# A nanobody against a putative gamma-glutamylcyclotransferase

Our target was a putative gamma-glutamylcyclotransferase from Hellea balneolensis, possibly just one domain of the protein. The site spanned several strands, neighbouring loops and a short helical stretch, mixing hydrophobic, polar and charged groups.

Here is the target's sequence: MSGHYENTAFAMPALGAPKMAKPDNSATRLFVYGTLAPGEENHHIMDGMRGEWKPAHVNGRRMDSGWGVQNRHPGFIPDAKAEPVRGLVFISDDLPQNWARLDRFEGADYHREPVVATLEDGNTVNAQIYRVFVSKRKH

And here is the nanobody we started from: EVQLVESGGGLVQAGESLRLSCAASGSNIIFLPVGWYRQPPGKQREGVAAINFFDNITYAESVKGRFAISKANAKNTVYLQMNSLRPEDTAVYYCKVSTLRKTYWGQGTQVTVSS

Folding the sequences together gives this model.
Amino acid sequence: MSGHYENTAFAMPALGAPKMAKPDNSATRLFVYGTLAPGEENHHIMDGMRGEWKPAHVNGRRMDSGWGVQNRHPGFIPDAKAEPVRGLVFISDDLPQNWARLDRFEGADYHREPVVATLEDGNTVNAQIYRVFVSKRKH
Amino acid sequence: EVQLVESGGGLVQAGESLRLSCAASGSNIIFLPVGWYRQPPGKQREGVAAINFFDNITYAESVKGRFAISKANAKNTVYLQMNSLRPEDTAVYYCKVSTLRKTYWGQGTQVTVSS
Repeated sequence: MSGHYENTAFAMPALGAPKMAKPDNSATRLFVYGTLAPGEENHHIMDGMRGEWKPAHVNGRRMDSGWGVQNRHPGFIPDAKAEPVRGLVFISDDLPQNWARLDRFEGADYHREPVVATLEDGNTVNAQIYRVFVSKRKH
Repeated sequence: EVQLVESGGGLVQAGESLRLSCAASGSNIIFLPVGWYRQPPGKQREGVAAINFFDNITYAESVKGRFAISKANAKNTVYLQMNSLRPEDTAVYYCKVSTLRKTYWGQGTQVTVSS
């Protein structure tokens, strides 16, 4: 994996250790905006993991297609300053042992990174997302 | 377990409108794609319209511009507004919800369009 995206985007001052938000268990949550959702084309990839699905929002931009097989799968670009976009958070203690498999399934168009998701009750959680980059959009 | 009940069918004249409802019970269907299908007399069941959690909507070419699918999440209900009905729209209309392991169909509601 190319790890440079995280490192170069984090411009914390050199005068002290970076201050981070209290850890949240993003490793047990996945925000889904596409085919992995219940009833969707690729939901079977989530089979075997116990958990629950909750409606949520993540600020960003969702595009209906342009990625994946034959460019027909959606993409998402997180952006804390953008409008909230509806999706689902899958919450499962089984996710940590399945990230490698999910990463291989998502392939080269998608990158997994942390994101802040807002649940229906207004509370926020850290989750992982499979995002895209516009420079990788296929024609 | 999901139970689906369609309603709103009937006999109408060509050019008129009907609104079908698909009420779900047993489980919340707002997370799942919901589809309307129809079976014309003597023909195979065919897809008409579908809507998913993300509000992506698809229509069969033969109904585009005339039919509109919508949902009322608070009522656990999906609607099919059918405008400008034609005799070839005559069919039993079904709603469908699919999970990984099982497909749920309603019992259907008859729509008959006379000329």

Residues are numbered sequentially along each chain, not by an antibody scheme. Every structure and binding change you will meet was computed, and none was measured. We compared each design with the best one so far, which we'll call the parent.

## 1. N52->K/F54->L/L100->I

We began with three binder residues. In CDR2, N52 hydrogen-bonded to target E40, and F54 lay against target Y33, G34 and A37. In CDR3, L100 touched target H43 and H44.

With N52->K/F54->L/L100->I, the complex was predicted to be less stable, so we kept the starting design. The variant could not be placed reliably. Losing an amide's hydrogen bond or a flat ring may have hurt, but we couldn't separate the effects.

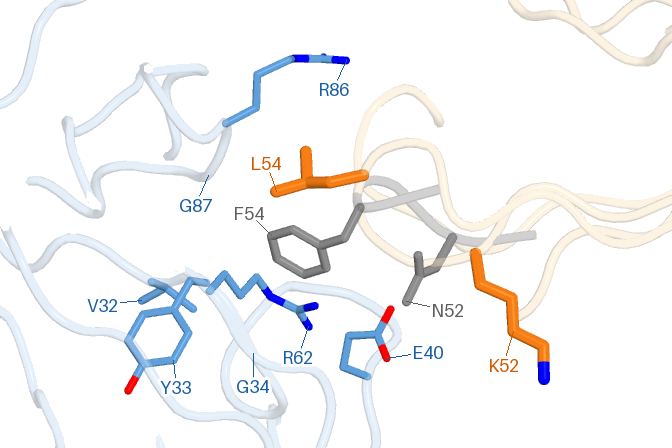
F54->L and N52->K near target Y33, G34 and E40, with old side chains gray, new ones orange and target residues blue. Here and below, any dashes link polar atoms that lie close in one sampled model; the description keeps to bonds found in a majority of the models.

## 2. F53->D/N56->D

Staying in CDR2, binder F53 nestled against target P55, R86, G87 and L88, with a backbone hydrogen bond to R86. Binder N56 only grazed target R62 and D64.

Following F53->D/N56->D, the complex showed impaired predicted binding, and both substitutions were dropped. No dependable arrangement emerged. Nearby arginines might seem to invite aspartate, but a small, charged group was probably a poor replacement for a ring covering proline and leucine.

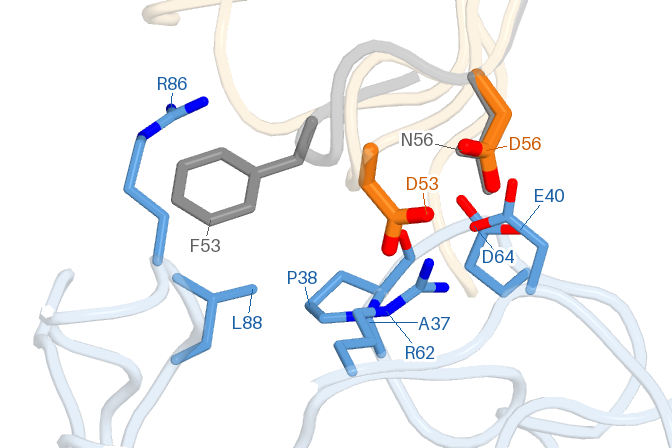
F53->D and N56->D, overlaid on the parent's pose, near target R62, D64, R86 and L88.

## 3. P33->W/F54->H

Binder P33, in CDR1, rested on target G39, while binder F54 met the target's Y33 loop.

The P33->W/F54->H variant's predicted grip was looser, so the parent stayed. Its position on the target was uncertain. Tryptophan may have been too bulky so near the target's backbone, and histidine offered a smaller, more polar ring than phenylalanine.

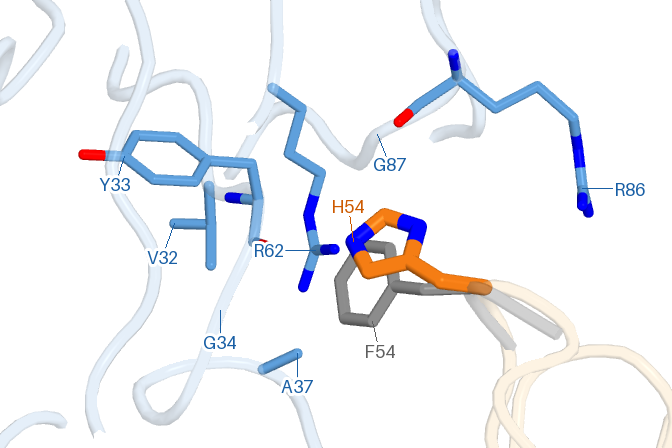
F54->H, overlaid on the parent's pose, beside target Y33, G34 and A37.

## 4. F53->N/F54->M

Now take the binder's two neighbouring rings together: F53 by target L88, and F54 by target Y33.

The model suggested that F53->N/F54->M left affinity lower, and we set it aside. We had no trustworthy geometry to inspect. Plausibly, a small amide and a flexible methionine could not reproduce two broad, rigid surfaces.

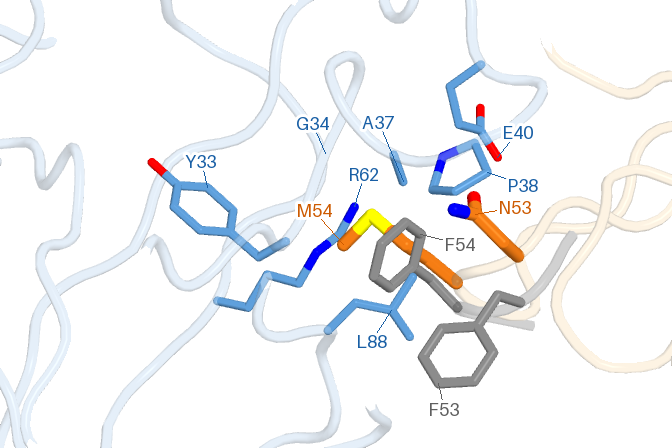
F53->N and F54->M, overlaid on the parent's pose, near target Y33, A37 and L88.

## 5. L32->F/F53->V

Binder L32 leaned on target P38, and binder F53 covered the patch around target G87.

With L32->F/F53->V, the computed complex was less stable, and neither substitution was kept. The binding mode was unresolved. Both positions stayed hydrophobic, so shape may have mattered: valine reached less far, and phenylalanine needed more room.

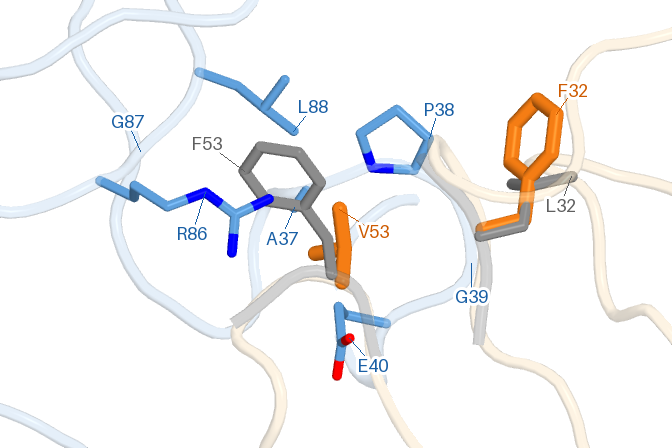
L32->F and F53->V, overlaid on the parent's pose, near target P38, G87 and L88.

## 6. P33->A/N56->S/R101->Y

Of these binder residues, P33 touched target G39, N56 brushed target R62 and D64, and R101 had no lasting contact.

Following P33->A/N56->S/R101->Y, predicted binding was impaired, and the parent remained. The model couldn't settle on a placement. Removing proline might have loosened CDR1, though these sparse contacts explained little.

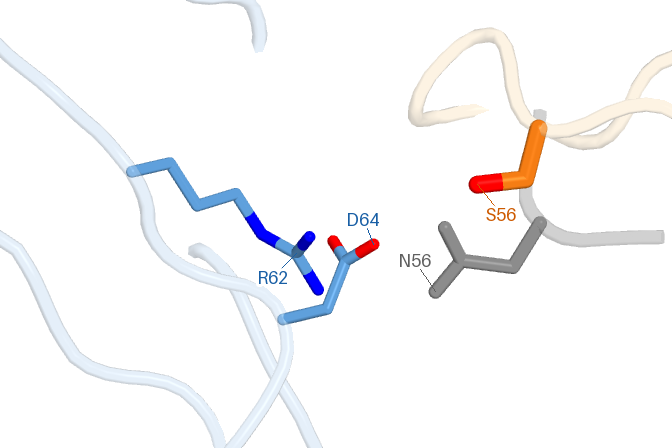
N56->S beside target R62 and D64.

## 7. I29->S/F53->Y/N56->R

Binder I29 made no consistent contact. Binder F53 sat against target P55 and R86 through L88, and binder N56 was at the fringe.

The I29->S/F53->Y/N56->R variant's predicted grip was tighter, and it became the parent. Binder Y53 kept the backbone bond to target R86 and still covered R86, G87 and L88. Binder S29 remained free, and R56 just reached target D64. A close approach between like charges, binder K71 and target R86, also disappeared. Keeping the ring while easing that repulsion may have helped, but no single substitution could claim the gain.

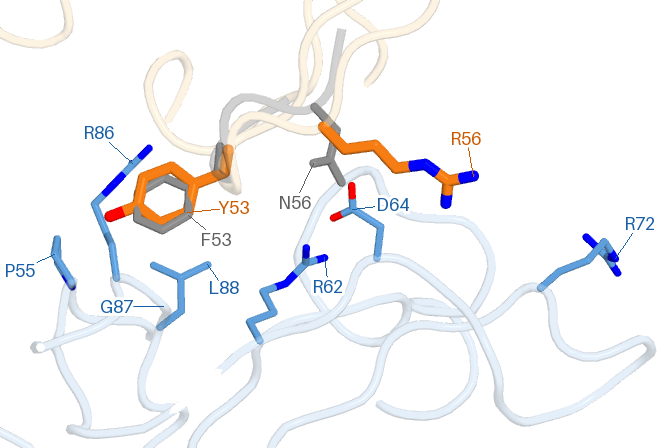
F53->Y and N56->R near target P55, D64, R86, G87 and L88.

## 8. F31->G/R56->I

In our new parent, binder F31 lay against target P55 and L88, while binder R56 skimmed target D64.

The model suggested that F31->G/R56->I left affinity far lower, so we discarded it. No convincing complex formed in the prediction. Glycine removed an entire hydrophobic ring and freed the backbone, a likely cost, while isoleucine gave up a charge suited to acidic neighbours.

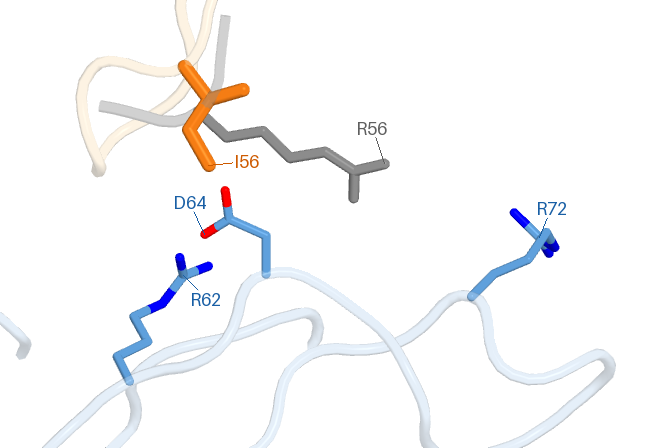
R56->I near target R62, D64 and R72.

## 9. L32->V/D55->Q/R56->Y

Here binder L32 touched target P38, binder D55 formed a salt bridge with target R86, and binder R56 lightly met target D64.

With L32->V/D55->Q/R56->Y, the complex was expected to be much less stable, and the parent stood. Its geometry was unclear. Neutral glutamine could not preserve the salt bridge, which was one possible cause among three.

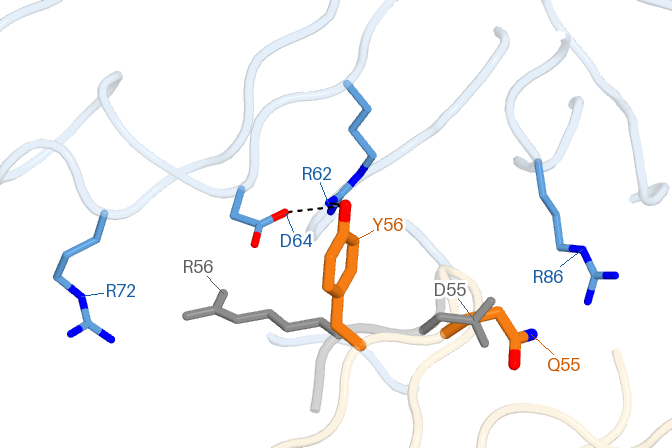
D55->Q and R56->Y near target R62, D64 and R86.

## 10. N28->S/I30->S

Neither binder N28 nor I30, both in CDR1, held a steady contact with the target.

Following N28->S/I30->S, the complex showed improved predicted binding, and we carried both forward. The serines made no steady contacts either. Notice where the changes appeared: binder Y53 gained hydrogen bonds to target R86 and the backbone of G87, and binder F54 reached target R62. The effect was presumably indirect, perhaps through how the loops settled.

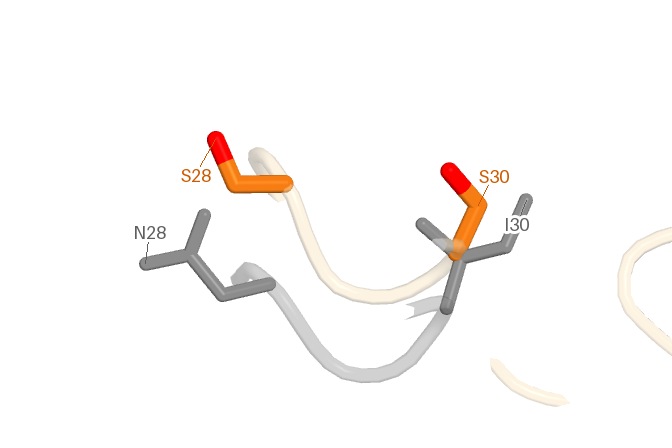
N28->S and I30->S, with no target residue close enough to be drawn.

## 11. Y53->I/D55->F

Both binder residues engaged target R86: D55 through its salt bridge, and Y53 through hydrogen bonds and close contact that extended to target G87 and L88.

The Y53->I/D55->F variant's predicted grip was far looser, and we left it behind. It found no reliable seat. We had traded a hydroxyl-bearing ring and a negative charge for purely hydrophobic groups, probably poor partners for arginine.

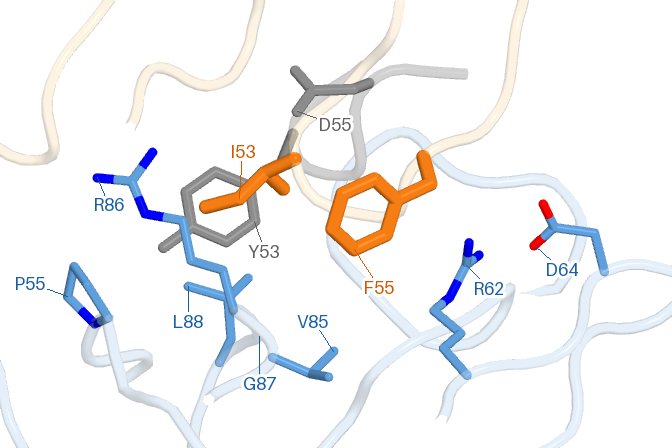
Y53->I and D55->F near target P55, R86, G87 and L88.

## 12. F31->Y/L32->W

Back in CDR1, binder F31 now rested against target W53 and L88, and binder L32 against target P38.

The model suggested that F31->Y/L32->W left affinity lower, so the parent was retained. Locally, contacts grew: binder Y31 added target P38, and binder W32 added target G39. But binder Y53 lost a hydrogen bond to target R86, and binder R56 lost one to the backbone of target D64. Extra bulk in CDR1 may have nudged CDR2 out of position.

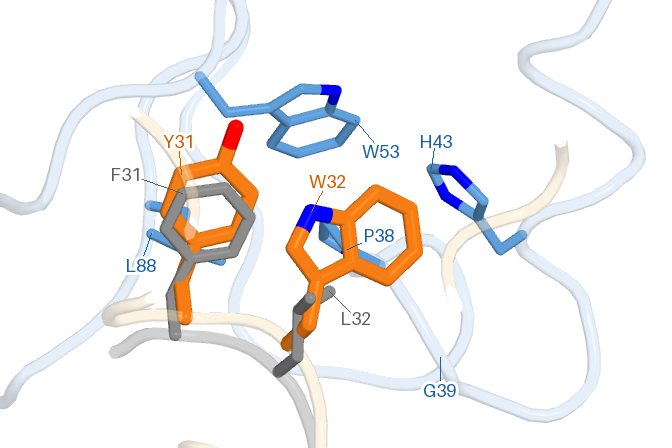
F31->Y and L32->W near target P38, G39, W53 and L88.

## 13. L100->N/R101->S

In CDR3, binder L100 lay against target H43 and D47, while binder R101 still had no regular partner.

With L100->N/R101->S, the complex was predicted to be more stable, and this became the parent. The nanobody shifted on the target. Binder N100 tucked against target H43, M46 and F90, making a backbone hydrogen bond to H43 and further hydrogen bonds to target W53 and the backbones of M46 and M49. Binder S101 touched target R50 and bonded to the backbone of G51. Small polar side chains seemed to suit these accessible backbone groups.

Elsewhere, binder F31 gained target K54, and binder P33 and N52 both engaged target P38. In exchange, binder L32 left target P38, N52 lost its close packing with target E40, and Y53 lost a hydrogen bond to target R86.

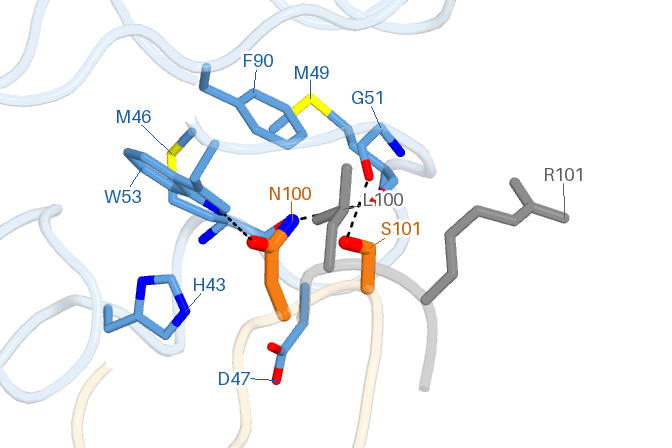
L100->N and R101->S near target H43, M46, M49, G51, W53 and F90, with the old binder overlaid on the new pose.

## 14. F31->P/F54->T/S98->R

Binder F31 now spanned target W53, K54, P55 and L88. Binder F54 met target Y33, A37 and G87, and binder S98 grazed target P38.

Following F31->P/F54->T/S98->R, predicted binding was severely impaired, and we kept the parent. The model offered no credible placement. Removing two well-seated rings was a likely cause, although arginine might also have crowded the interface.

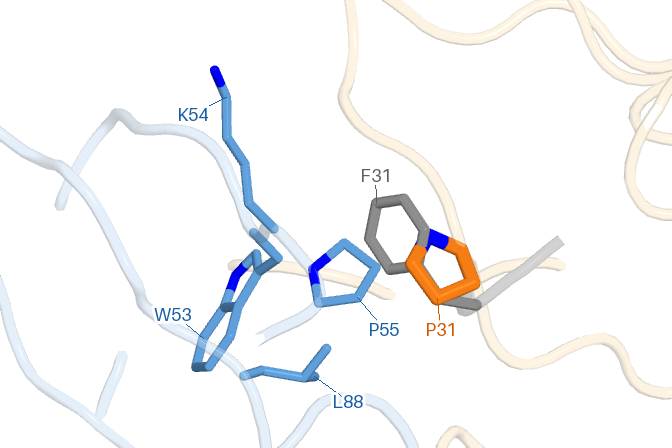
F31->P beside target W53, K54, P55 and L88.

## 15. L32->Q/T99->S

Binder L32 now made only glancing contact with target W53, whereas binder T99 fitted against target P38 and W53.

The L32->Q/T99->S variant's predicted grip was much looser, and it was not kept. Binder Q32 merely brushed those two target residues, and S99 lost steady contact. Binder N100 also let go of target H43, and binder F31 of target K54. Threonine's methyl group may have helped seat CDR3, though glutamine could share the blame.

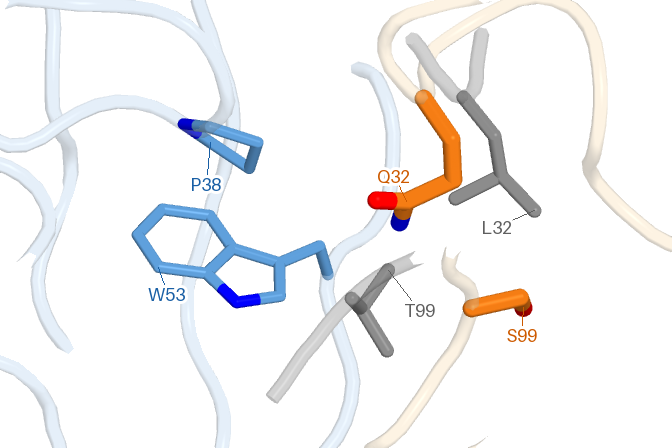
L32->Q and T99->S near target P38 and W53, with the old binder overlaid on the new pose.

## 16. V34->A/T99->Y

Binder V34 had no persistent target contact, and binder T99 occupied its spot by target P38 and W53.

The model suggested that V34->A/T99->Y left affinity far lower, so the parent stayed. No pose could be trusted. Alongside the serine result, this hinted at a space fitted to threonine, although shrinking V34 could have disturbed the nanobody itself.

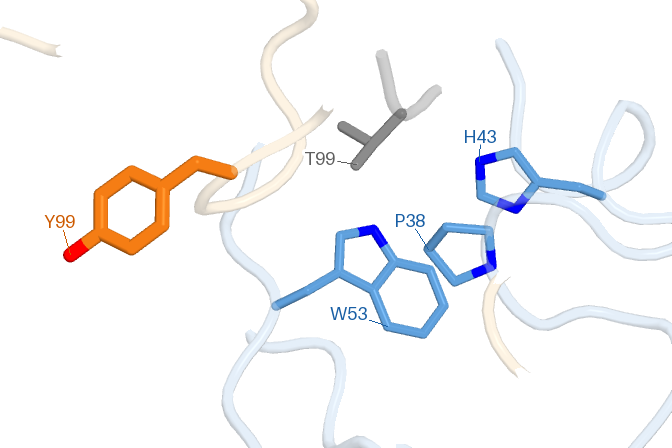
T99->Y, overlaid on the parent's pose, near target P38, H43 and W53.

## What this target wants from a binder

So design 13 was our best, carrying N28->S/I29->S/I30->S/F53->Y/N56->R/L100->N/R101->S. It was predicted to bind far better than the start, with moderate confidence in its interface.

Here is its sequence: EVQLVESGGGLVQAGESLRLSCAASGSSSSFLPVGWYRQPPGKQREGVAAINYFDRITYAESVKGRFAISKANAKNTVYLQMNSLRPEDTAVYYCKVSTNSKTYWGQGTQVTVSS

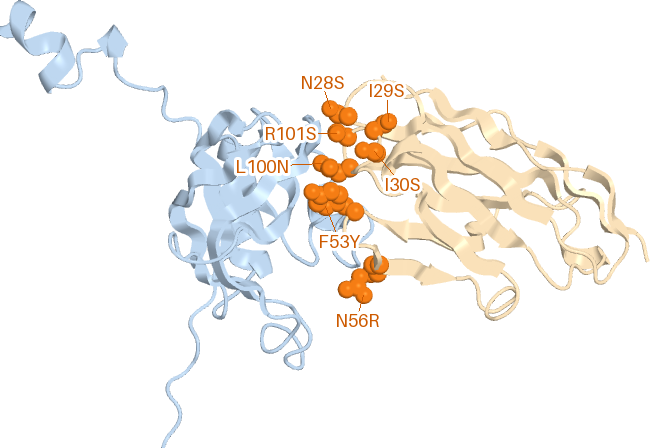
The whole final complex, with the target pale blue, the binder pale orange and side chains that differ from the start as orange spheres.

What should you take away? Substitutions always came in groups, so these preferences are inferences. The predictions favored three aromatic binder residues: F31 against target W53 through P55 and L88, Y53 along target R86 through L88, and F54 by target Y33 and A37. They favored compact binder P33 over target P38 and G39, and polar partners for target E40: binder N52 hydrogen-bonded to it, and binder R56 ended in a salt bridge with it.

In CDR3, they favored threonine at 99 against target P38 and W53, followed by small hydrogen-bonding residues, N100 and S101, to meet the target's backbone from M46 to G51. Serines suited binder positions 28 to 30, away from direct contact.

The predictions disfavored designs that removed those rings, added bulk at binder positions 32 or 33, or resized T99. They also disfavored those that neutralized binder D55, though its early salt bridge was not among the final contacts.